# Fitting a nanobody to a strand edge and its neighbouring loop

An exposed strand edge poses a double chemical problem: its backbone needs hydrogen-bond partners in the proper geometry, while the nonpolar side chains around it need covering without crowding. Our site, on protein Smf from Geodia barretti, combines such an edge with a leucine-rich patch and a loop offering further polar groups. The binder is a nanobody, numbered sequentially along its chain rather than by an antibody scheme. Every structure and outcome here is a prediction, with no binding measurement behind it.

Target: MTTSTDQAKYWVAFNRISTIGRARFAILESYFGDLETAWRAGSSDLAAAGLDQRSVRAIVSRRPSISPDAEWERLEKLGIDAITVRDPAYPSLLREVYDYPPVLYVKAQYPA

Starting nanobody: QVQLVETGGGLVQAGGSLRLSCAASGNISGILIAGWYRQAPGKQRELVAAINNGGNTDYADSVQGRFTISRDNAKNAVYLQMNSLTPEDTAVYFCNALILEYNGPHFVYEYWGQGTQVTVSS

Structure prediction before any mutation:
């Protein structure tokens, strides 16, 4: 399933939270269906999804200072594309790395 | 700042061999994937070979069995051994790497080398 442009900014936003890696992205996707819904979830729903208390606290404490729209605009101004693990452009060999990154950042190239 | 530096290109006769090297400089936590792409005049850049940090490899059909990719993690280096070269292998070869930067366990960036010319004469 390909991550839409409207959804990719929530992947970038969650990726700002250091405790949220590949396994926790999968938990959030599986429980909430998409990361936009997960981004809006309260602490009780995040815990119900199966996140540990440290991860729940990290999300709740950090997300007020993280704007998915602002994060996306910053990447666009820097000429950086964000490729999620769900995108066809995500390298297959990278999926084989045990602790693969949920988001890969590339300079926008060809055709610029 | 991370940079990729390629060496080892040049002119070689058909049937010959070359070994390309690519070293990553700068403060990095690791190379997750590295590889080589090539671009001949008038053609699009194409994957030649790639290797991940677990040693899994991927090769273009046109080079399978003739080229071997390898890596030296202690030196942050990647190598491409090119045997049985033909004029169709003539291209600029670019090192490419997905690098985990030192200060960001979630931040993996793509880097490209400047390219090294390989010319195979008949």
């Amino acid at each position: 399933m390909t991550t839409s442009t409207d959804q990719a900014k929530y992947w970038v936003a969650f990726n700002r939270i250091s405790t949220i890696g590949r396994a926790r992205f999968a938990i959030l996707e599986s429980y909430f269906g998409d990361l936009e819904t997960a981004w809006r979830a309260g602490s009780s729903d995040l815990a119900a999804a199966g996140l540990d208390q440290r991860s729940v606290r990290a999300i709740v404490s950090r997300r007020p200072s993280i704007s998915p729209d602002a994060e996306w605009e910053r990447l666009e101004k820097l000429g950086i594309d964000a490729i999620t693990v769900r995108d066809p452009a995500y390298p297959s060999l990278l999926r084989e790395v045990y602790d693969y990154p949920p988001v890969l950042y590339v300079k926008a190239q060809y055709p610029a | 700042q991370v940079q990729l530096v390629e060496t080892g290109g040049g002119l070689v006769q058909a049937g010959g061999s070359l070994r390309l090297s690519c070293a990553a400089s700068g403060n990095i936590s690791g190379i997750l994937i590295a590889g080589w792409y090539r671009q001949a005049p008038g053609k699009q850049r194409e994957l030649v070979a790639a290797i991940n940090n677990g040693g899994n490899t991927d090769y273009a059909d046109s080079v399978q069995g003739r080229f071997t990719i390898s890596r030296d993690n202690a030196k942050n280096a990647v190598y491409l051994q090119m045997n049985s070269l033909t004029p169709e292998d003539t291209a600029v070869y670019f090192c490419n790497a997905l690098i985990l930067e030192y200060n960001g366990p979630h931040f993996v960036y793509e880097y490209w080398g400047q390219g090294t010319q390989v010319t195979v004469s008949s």

In the starting model, the nanobody's CDR3 loop pairs with the strand at target Y105 and reaches target N15, S18 and I20. CDR1 and CDR2 cover the patch around target L93 and L94. Each variant is made from, and compared with, the best design so far, which we call the reference.

## CDR3 along the strand, CDR2 beside the helix

Q: Binder D58 grazes target L93, H106 hydrogen-bonds to target N15 and the backbone of S18 and I20, and E110 pairs backbones with target Y105 while touching V106. Do D58E, H106G and E110L cost us anything?

A: Yes, predicted binding drops. The variant has no reliable pose to inspect, but glycine plausibly forfeits the side-chain contacts that histidine makes with the loop.

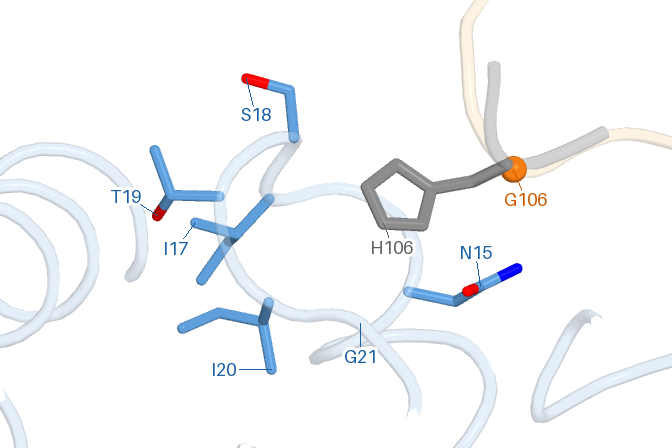
H106G beside target N15, S18 and I20, with the old side chain gray, the new residue orange and the target blue. Throughout, dashed lines are the polar contacts of just the one model drawn; some don't hold up in repeat predictions, and the text doesn't count them.

Q: Binder F107 rests against target Y105, and D58 only skims target L93. Is the variant with D58E and F107Y better, worse or the same?

A: About the same, by prediction, so the reference stays. E58 now packs against target L93, and Y107 keeps the contact with target Y105. Both conservative changes seem tolerated.

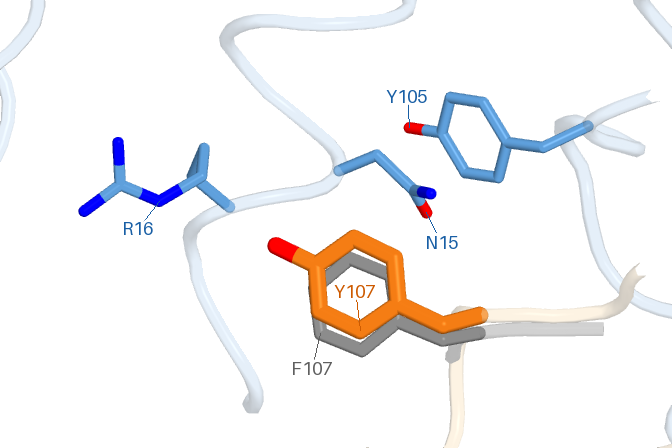
F107Y with target N15, R16 and Y105.

Q: Binder V108 pairs backbones with target Y105 and nestles against target P101 and L104, while binder Y109 leans on Y105. With V108I and Y109F, do we retain, exceed or fall short of the reference's binding?

A: The prediction falls short, and no dependable pose emerges. Isoleucine may crowd the space that valine fills, or the lost hydroxyl at 109 may matter.

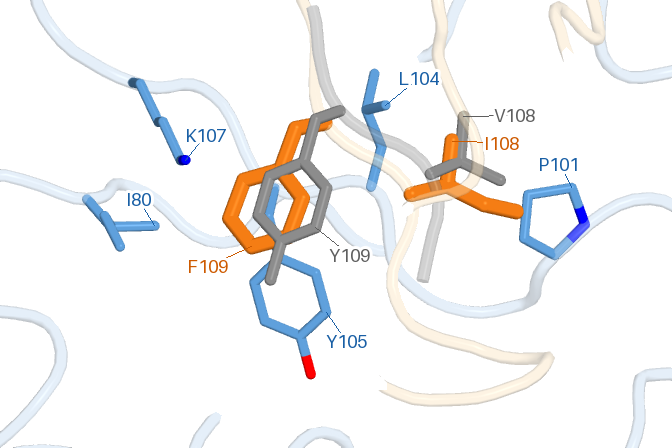
V108I and Y109F among target I80, P101, L104 and Y105.

Q: Binder N52 hydrogen-bonds to the backbone of target L93, H106 holds the target loop, and V108 sits against the strand. Should N52H, H106Y and V108T be considered a downgrade?

A: Yes, a large predicted downgrade, with no clear placement. Larger rings may disrupt the hydrogen bonds, and threonine brings a hydroxyl to a nonpolar surface. Any of these could contribute.

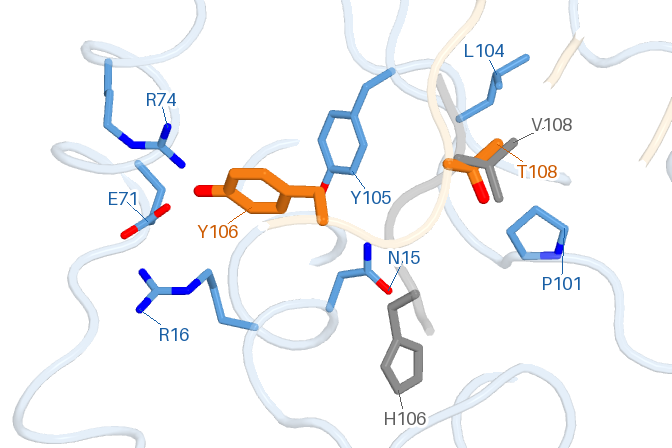
H106Y and V108T laid onto the earlier design's pose, near target N15, R16, P101 and L104.

Q: Binder N52 and D58 both face target L93, and H106 lies against target N15, S18 and I20. How would you summarise the effect of N52K, D58F and H106R?

A: Reduced binding is predicted, and the pose is uncertain. Long, flexible lysine and arginine may be poor stand-ins for compact hydrogen-bonding groups.

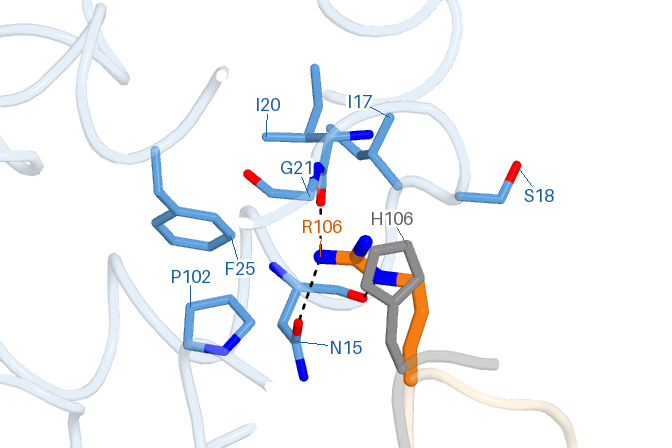
H106R with target N15, S18, I20 and F25.

Q: Binder G54 has no steady contact with the target, while F107 touches target Y105. Is combining G54R with F107Y harmful or helpful?

A: Neither, the prediction suggests, and we keep the reference. R54 hydrogen-bonds to the backbone of target E96, and Y107 stays on target Y105. Binder N56 also gains packing against target E96, as binder Y111 does against target Q109. The cost of ordering an arginine may offset these additions.

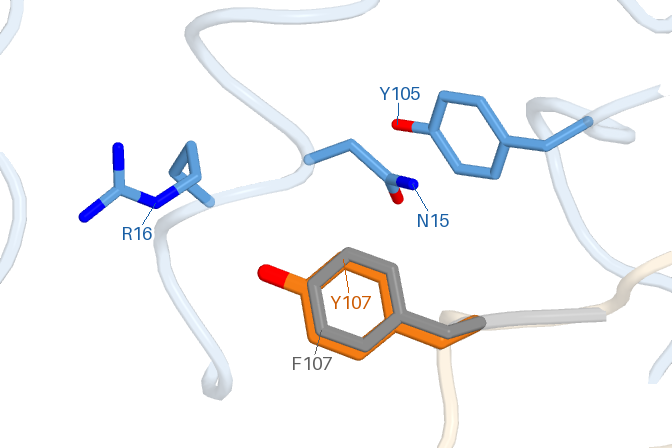
F107Y beside target Y105, N15 and R16.

Q: Binder F107 lies on target Y105, and V108 fits against target P101 and L104. Do F107Y and V108F cost us anything?

A: Yes, computed binding weakens, leaving no trustworthy pose. Because F107Y is tolerated in earlier variants, suspicion falls on V108F, whose ring may be too bulky to let the backbones pair.

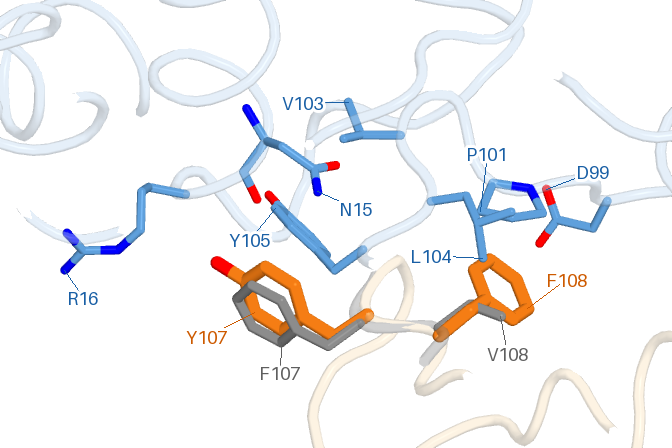
V108F and F107Y laid onto the earlier design's pose, near target P101, V103, L104 and Y105.

Q: Binder N52 hydrogen-bonds to the backbone of target L93, and N56 to target E96. Do N52S and N56G leave us better off, worse off or the same?

A: Worse off, by prediction, with the pose unresolved. Serine has a shorter reach and glycine has no side chain, so both hydrogen bonds may be lost.

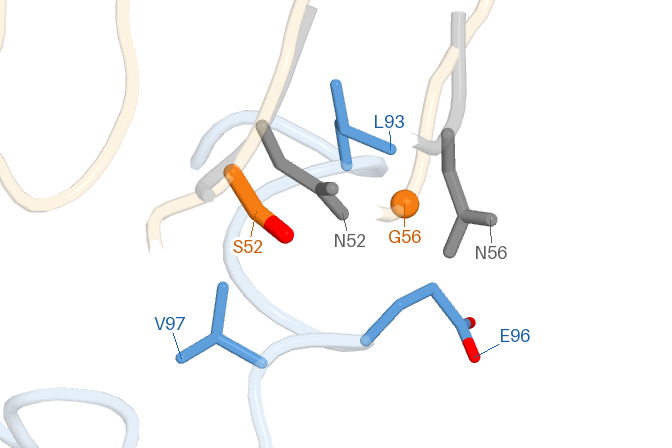
N52S and N56G facing target L93, E96 and V97.

## The strand face and its surroundings

Q: Binder I51 brushes target L93, while F107 and Y109 both press on target Y105. With I51S, F107H and Y109Q, do we retain, exceed or fall short of the reference's binding?

A: We exceed it by a wide predicted margin, and all three substitutions enter the new reference. S51 still brushes target L93, and H107 and Q109 still touch target Y105, so the contacts do not explain the gain. Perhaps less aromatic bulk lets CDR3 settle more easily.

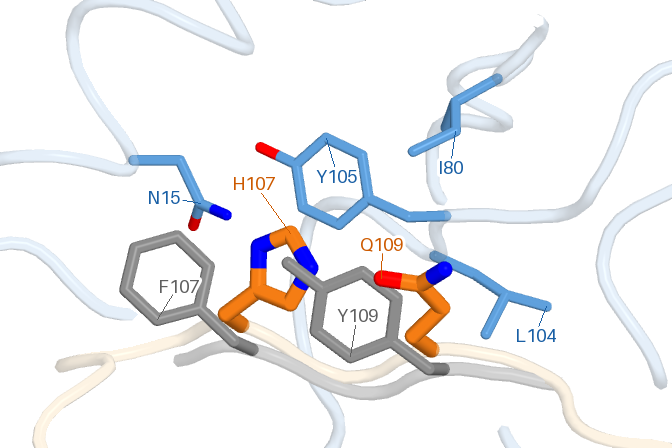
Y109Q and F107H with target N15, I80, L104 and Y105.

Q: Binder A34 makes no lasting target contact, Q109 touches target Y105, and E110 pairs with the strand beside target V106. Are A34M, Q109D and E110L a downgrade?

A: Yes, a steep one in the prediction, with no settled pose. Aspartate puts a charge near an aromatic surface, leucine removes one next door, and methionine may disturb the nanobody's own packing. We cannot separate these effects.

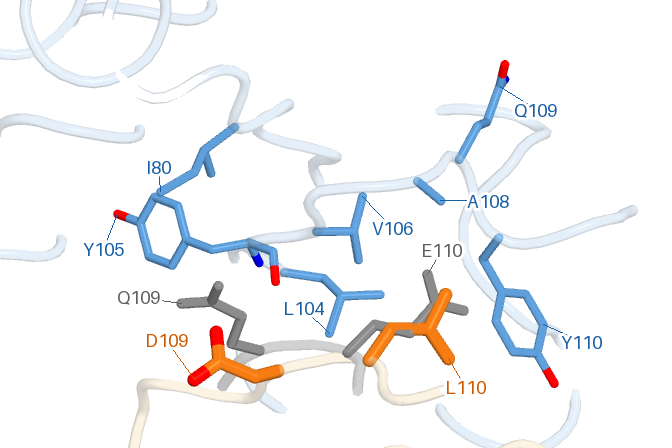
E110L and Q109D near target I80, Y105 and V106.

Q: Binder D58 hardly reaches target L93, whereas V108 sits against target P101 and L104. What is the binding consequence of D58L with V108F?

A: Greatly reduced predicted binding, and no reliable placement. Phenylalanine at 108 now accompanies a loss in two backgrounds, which supports the idea that space there is limited.

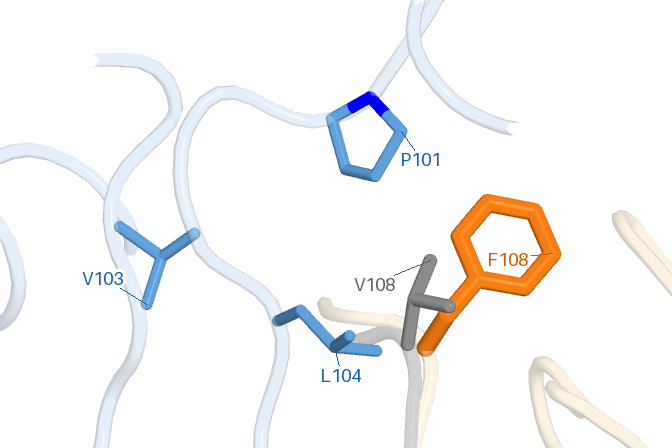
V108F laid onto the earlier design's pose, beside target P101, V103 and L104.

Q: In this reference, binder N56 skims target L93 and E96, H106 hydrogen-bonds to target N15, I17, S18 and I20, and E110 pairs with target Y105. Are N56L, H106G and E110L harmful or helpful?

A: Very harmful, according to the prediction. No convincing pose remains, and losing histidine's hold on the loop is one likely contributor.

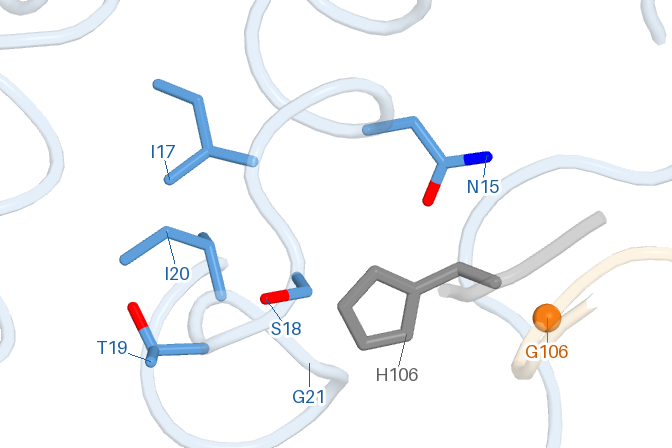
H106G beside target N15 and the loop from I17 to G21.

Q: Binder H107 touches target Y105, and E110 pairs backbones with that residue while resting on target V106. Do H107Y and E110L cost us anything?

A: Yes, a great deal of predicted binding, along with any clear pose. Tyrosine at 107 is tolerated earlier, making E110L the likelier cause. Leucine could form the same backbone bonds, so glutamate's charge or preference for solvent may matter.

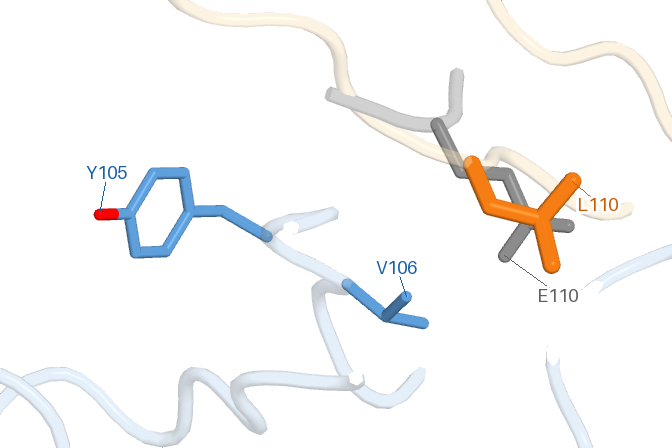
E110L with target Y105 and V106.

## The target loop and the leucine patch

Q: Binder N53 touches target V97, L98 covers target L94 and L104, and H106 occupies the loop. Is the variant with N53I, L98M and H106Y better, worse or the same?

A: Far worse, as computed. I53 keeps target V97, and M98 touches target P91 and L104. Y106, however, leaves the loop for target L75, L78, I80 and Y105, and binder H107 loses its contact with Y105. Tyrosine probably cannot fit where histidine does, and its new packing seems a poor exchange.

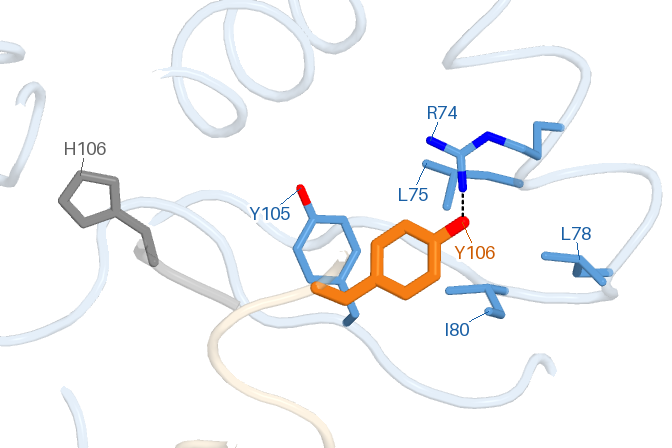
H106Y with the old binder laid onto the new pose, near target L75, L78, I80 and Y105.

Q: Binder D58 lies at the fringe of target L93, while H106 bonds to the loop backbone. With D58E and H106G, do we retain, exceed or fall short of the reference's binding?

A: The prediction falls far short, without a dependable pose. Since D58E appears harmless earlier, this is our clearest hint that the histidine side chain matters.

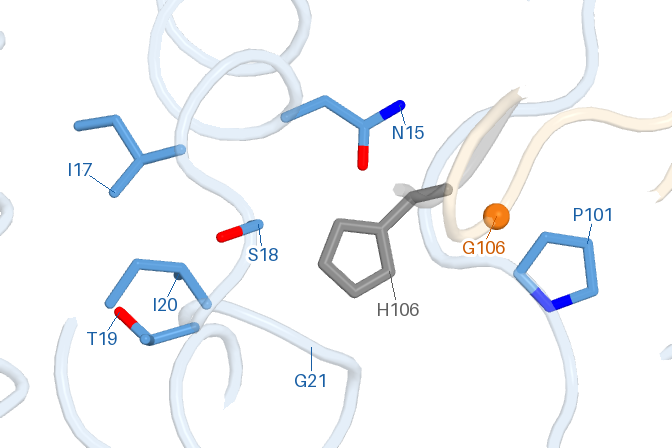
H106G with target N15, I17, S18, I20 and P101.

Q: Binder L32 rests on target L94 and P101, N53 on target V97, and Q109 on target Y105. Should L32I, N53W and Q109Y count as a downgrade?

A: Yes, a large predicted downgrade, with the placement uncertain. Restoring tyrosine at 109 may undo part of the earlier gain, though the bulky tryptophan or altered branching at 32 could equally be responsible.

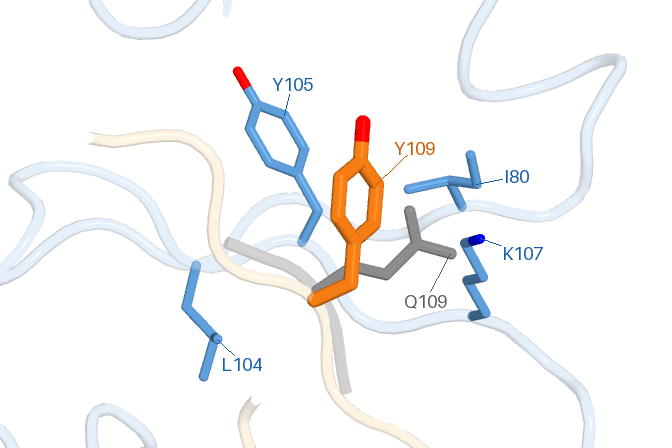
Q109Y among target I80, L104, Y105 and K107.

Q: Binder D58 grazes target L93, and L98 lies against target L94 and L104. How would you summarise the effect of D58N with L98I?

A: Predicted binding is essentially unaltered, so neither is carried forward. N58 remains marginal and I98 touches both leucines, although binder V108 loses contact with target L104. The patch seems to accept either isomer.

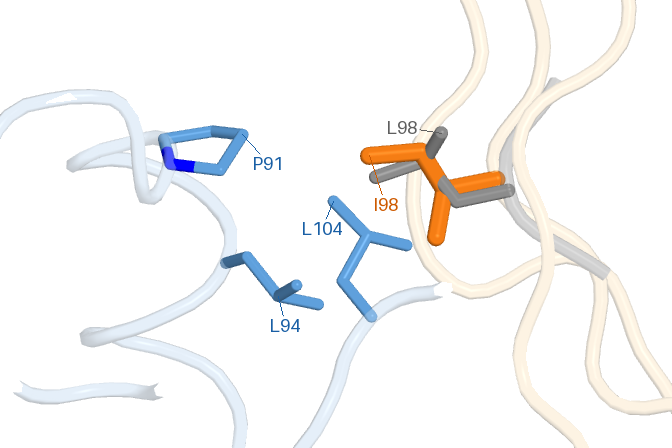
L98I against target P91, L94 and L104.

Q: Binder L98 covers target L94 and L104, and H107 leans on target Y105. Is combining L98I with H107Y harmful or helpful?

A: Helpful, the prediction indicates, and both join the reference. I98 and Y107 keep the same partners, while binder N53 loses target V97 and binder V108 loses target L104, so the contacts offer no direct explanation. As L98I brings no gain alongside D58N, tyrosine's broader ring may be what helps, alone or together with isoleucine.

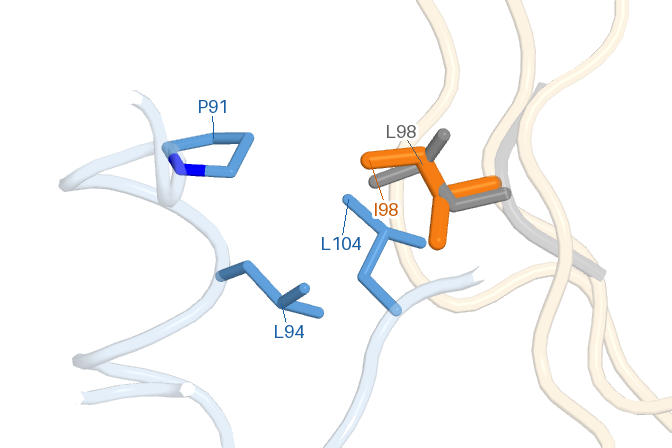
L98I beside target P91, L94 and L104.

## The whole interface

The best design overall carries I51S, L98I, F107Y and Y109Q relative to the start. It is predicted to bind far better, and its interface is modelled with confidence.

Final nanobody: QVQLVETGGGLVQAGGSLRLSCAASGNISGILIAGWYRQAPGKQRELVAASNNGGNTDYADSVQGRFTISRDNAKNAVYLQMNSLTPEDTAVYFCNAIILEYNGPHYVQEYWGQGTQVTVSS

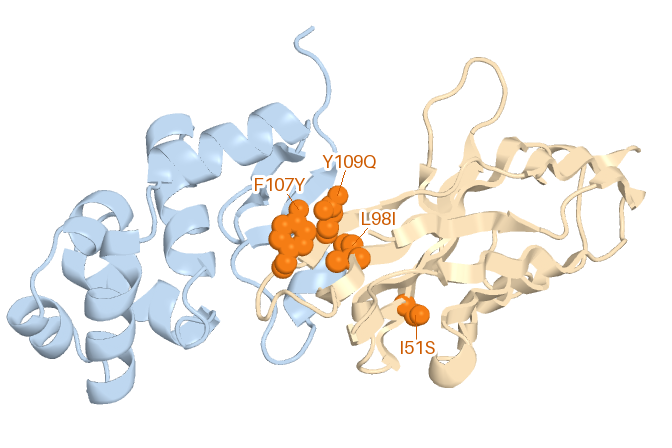
The final complex, with the target pale blue, the binder pale orange and the side chains that differ from the start as orange spheres.

What does this target want? The predictions favor a CDR3 that pairs with the backbone of target Y105 through binder positions 108 and 110, with compact, nonpolar valine at the first and glutamate at the second. They also favor histidine at 106, hydrogen-bonding to the backbone of target I17, S18 and I20. Against the side chain of target Y105, the preferred combination is an aromatic ring at binder 107 and neutral, polar glutamine at 109.

Over the patch of target L93, L94 and L104, the favored design places aliphatic binder residues L32, I33 and I98. Binder N52 and N56 add short hydrogen-bonding side chains for the backbone of target L93 and for target E96. Serine at binder 51 accompanies the largest gain despite little contact, whereas extra contacts from 54 and 58 bring no evident benefit.

The predictions disfavor variants with glycine, tyrosine or arginine at binder 106, larger or more polar residues at 108, leucine at 110, or a replacement for N52. Because every variant combines substitutions, these preferences remain inferences, best supported for keeping H106 and V108.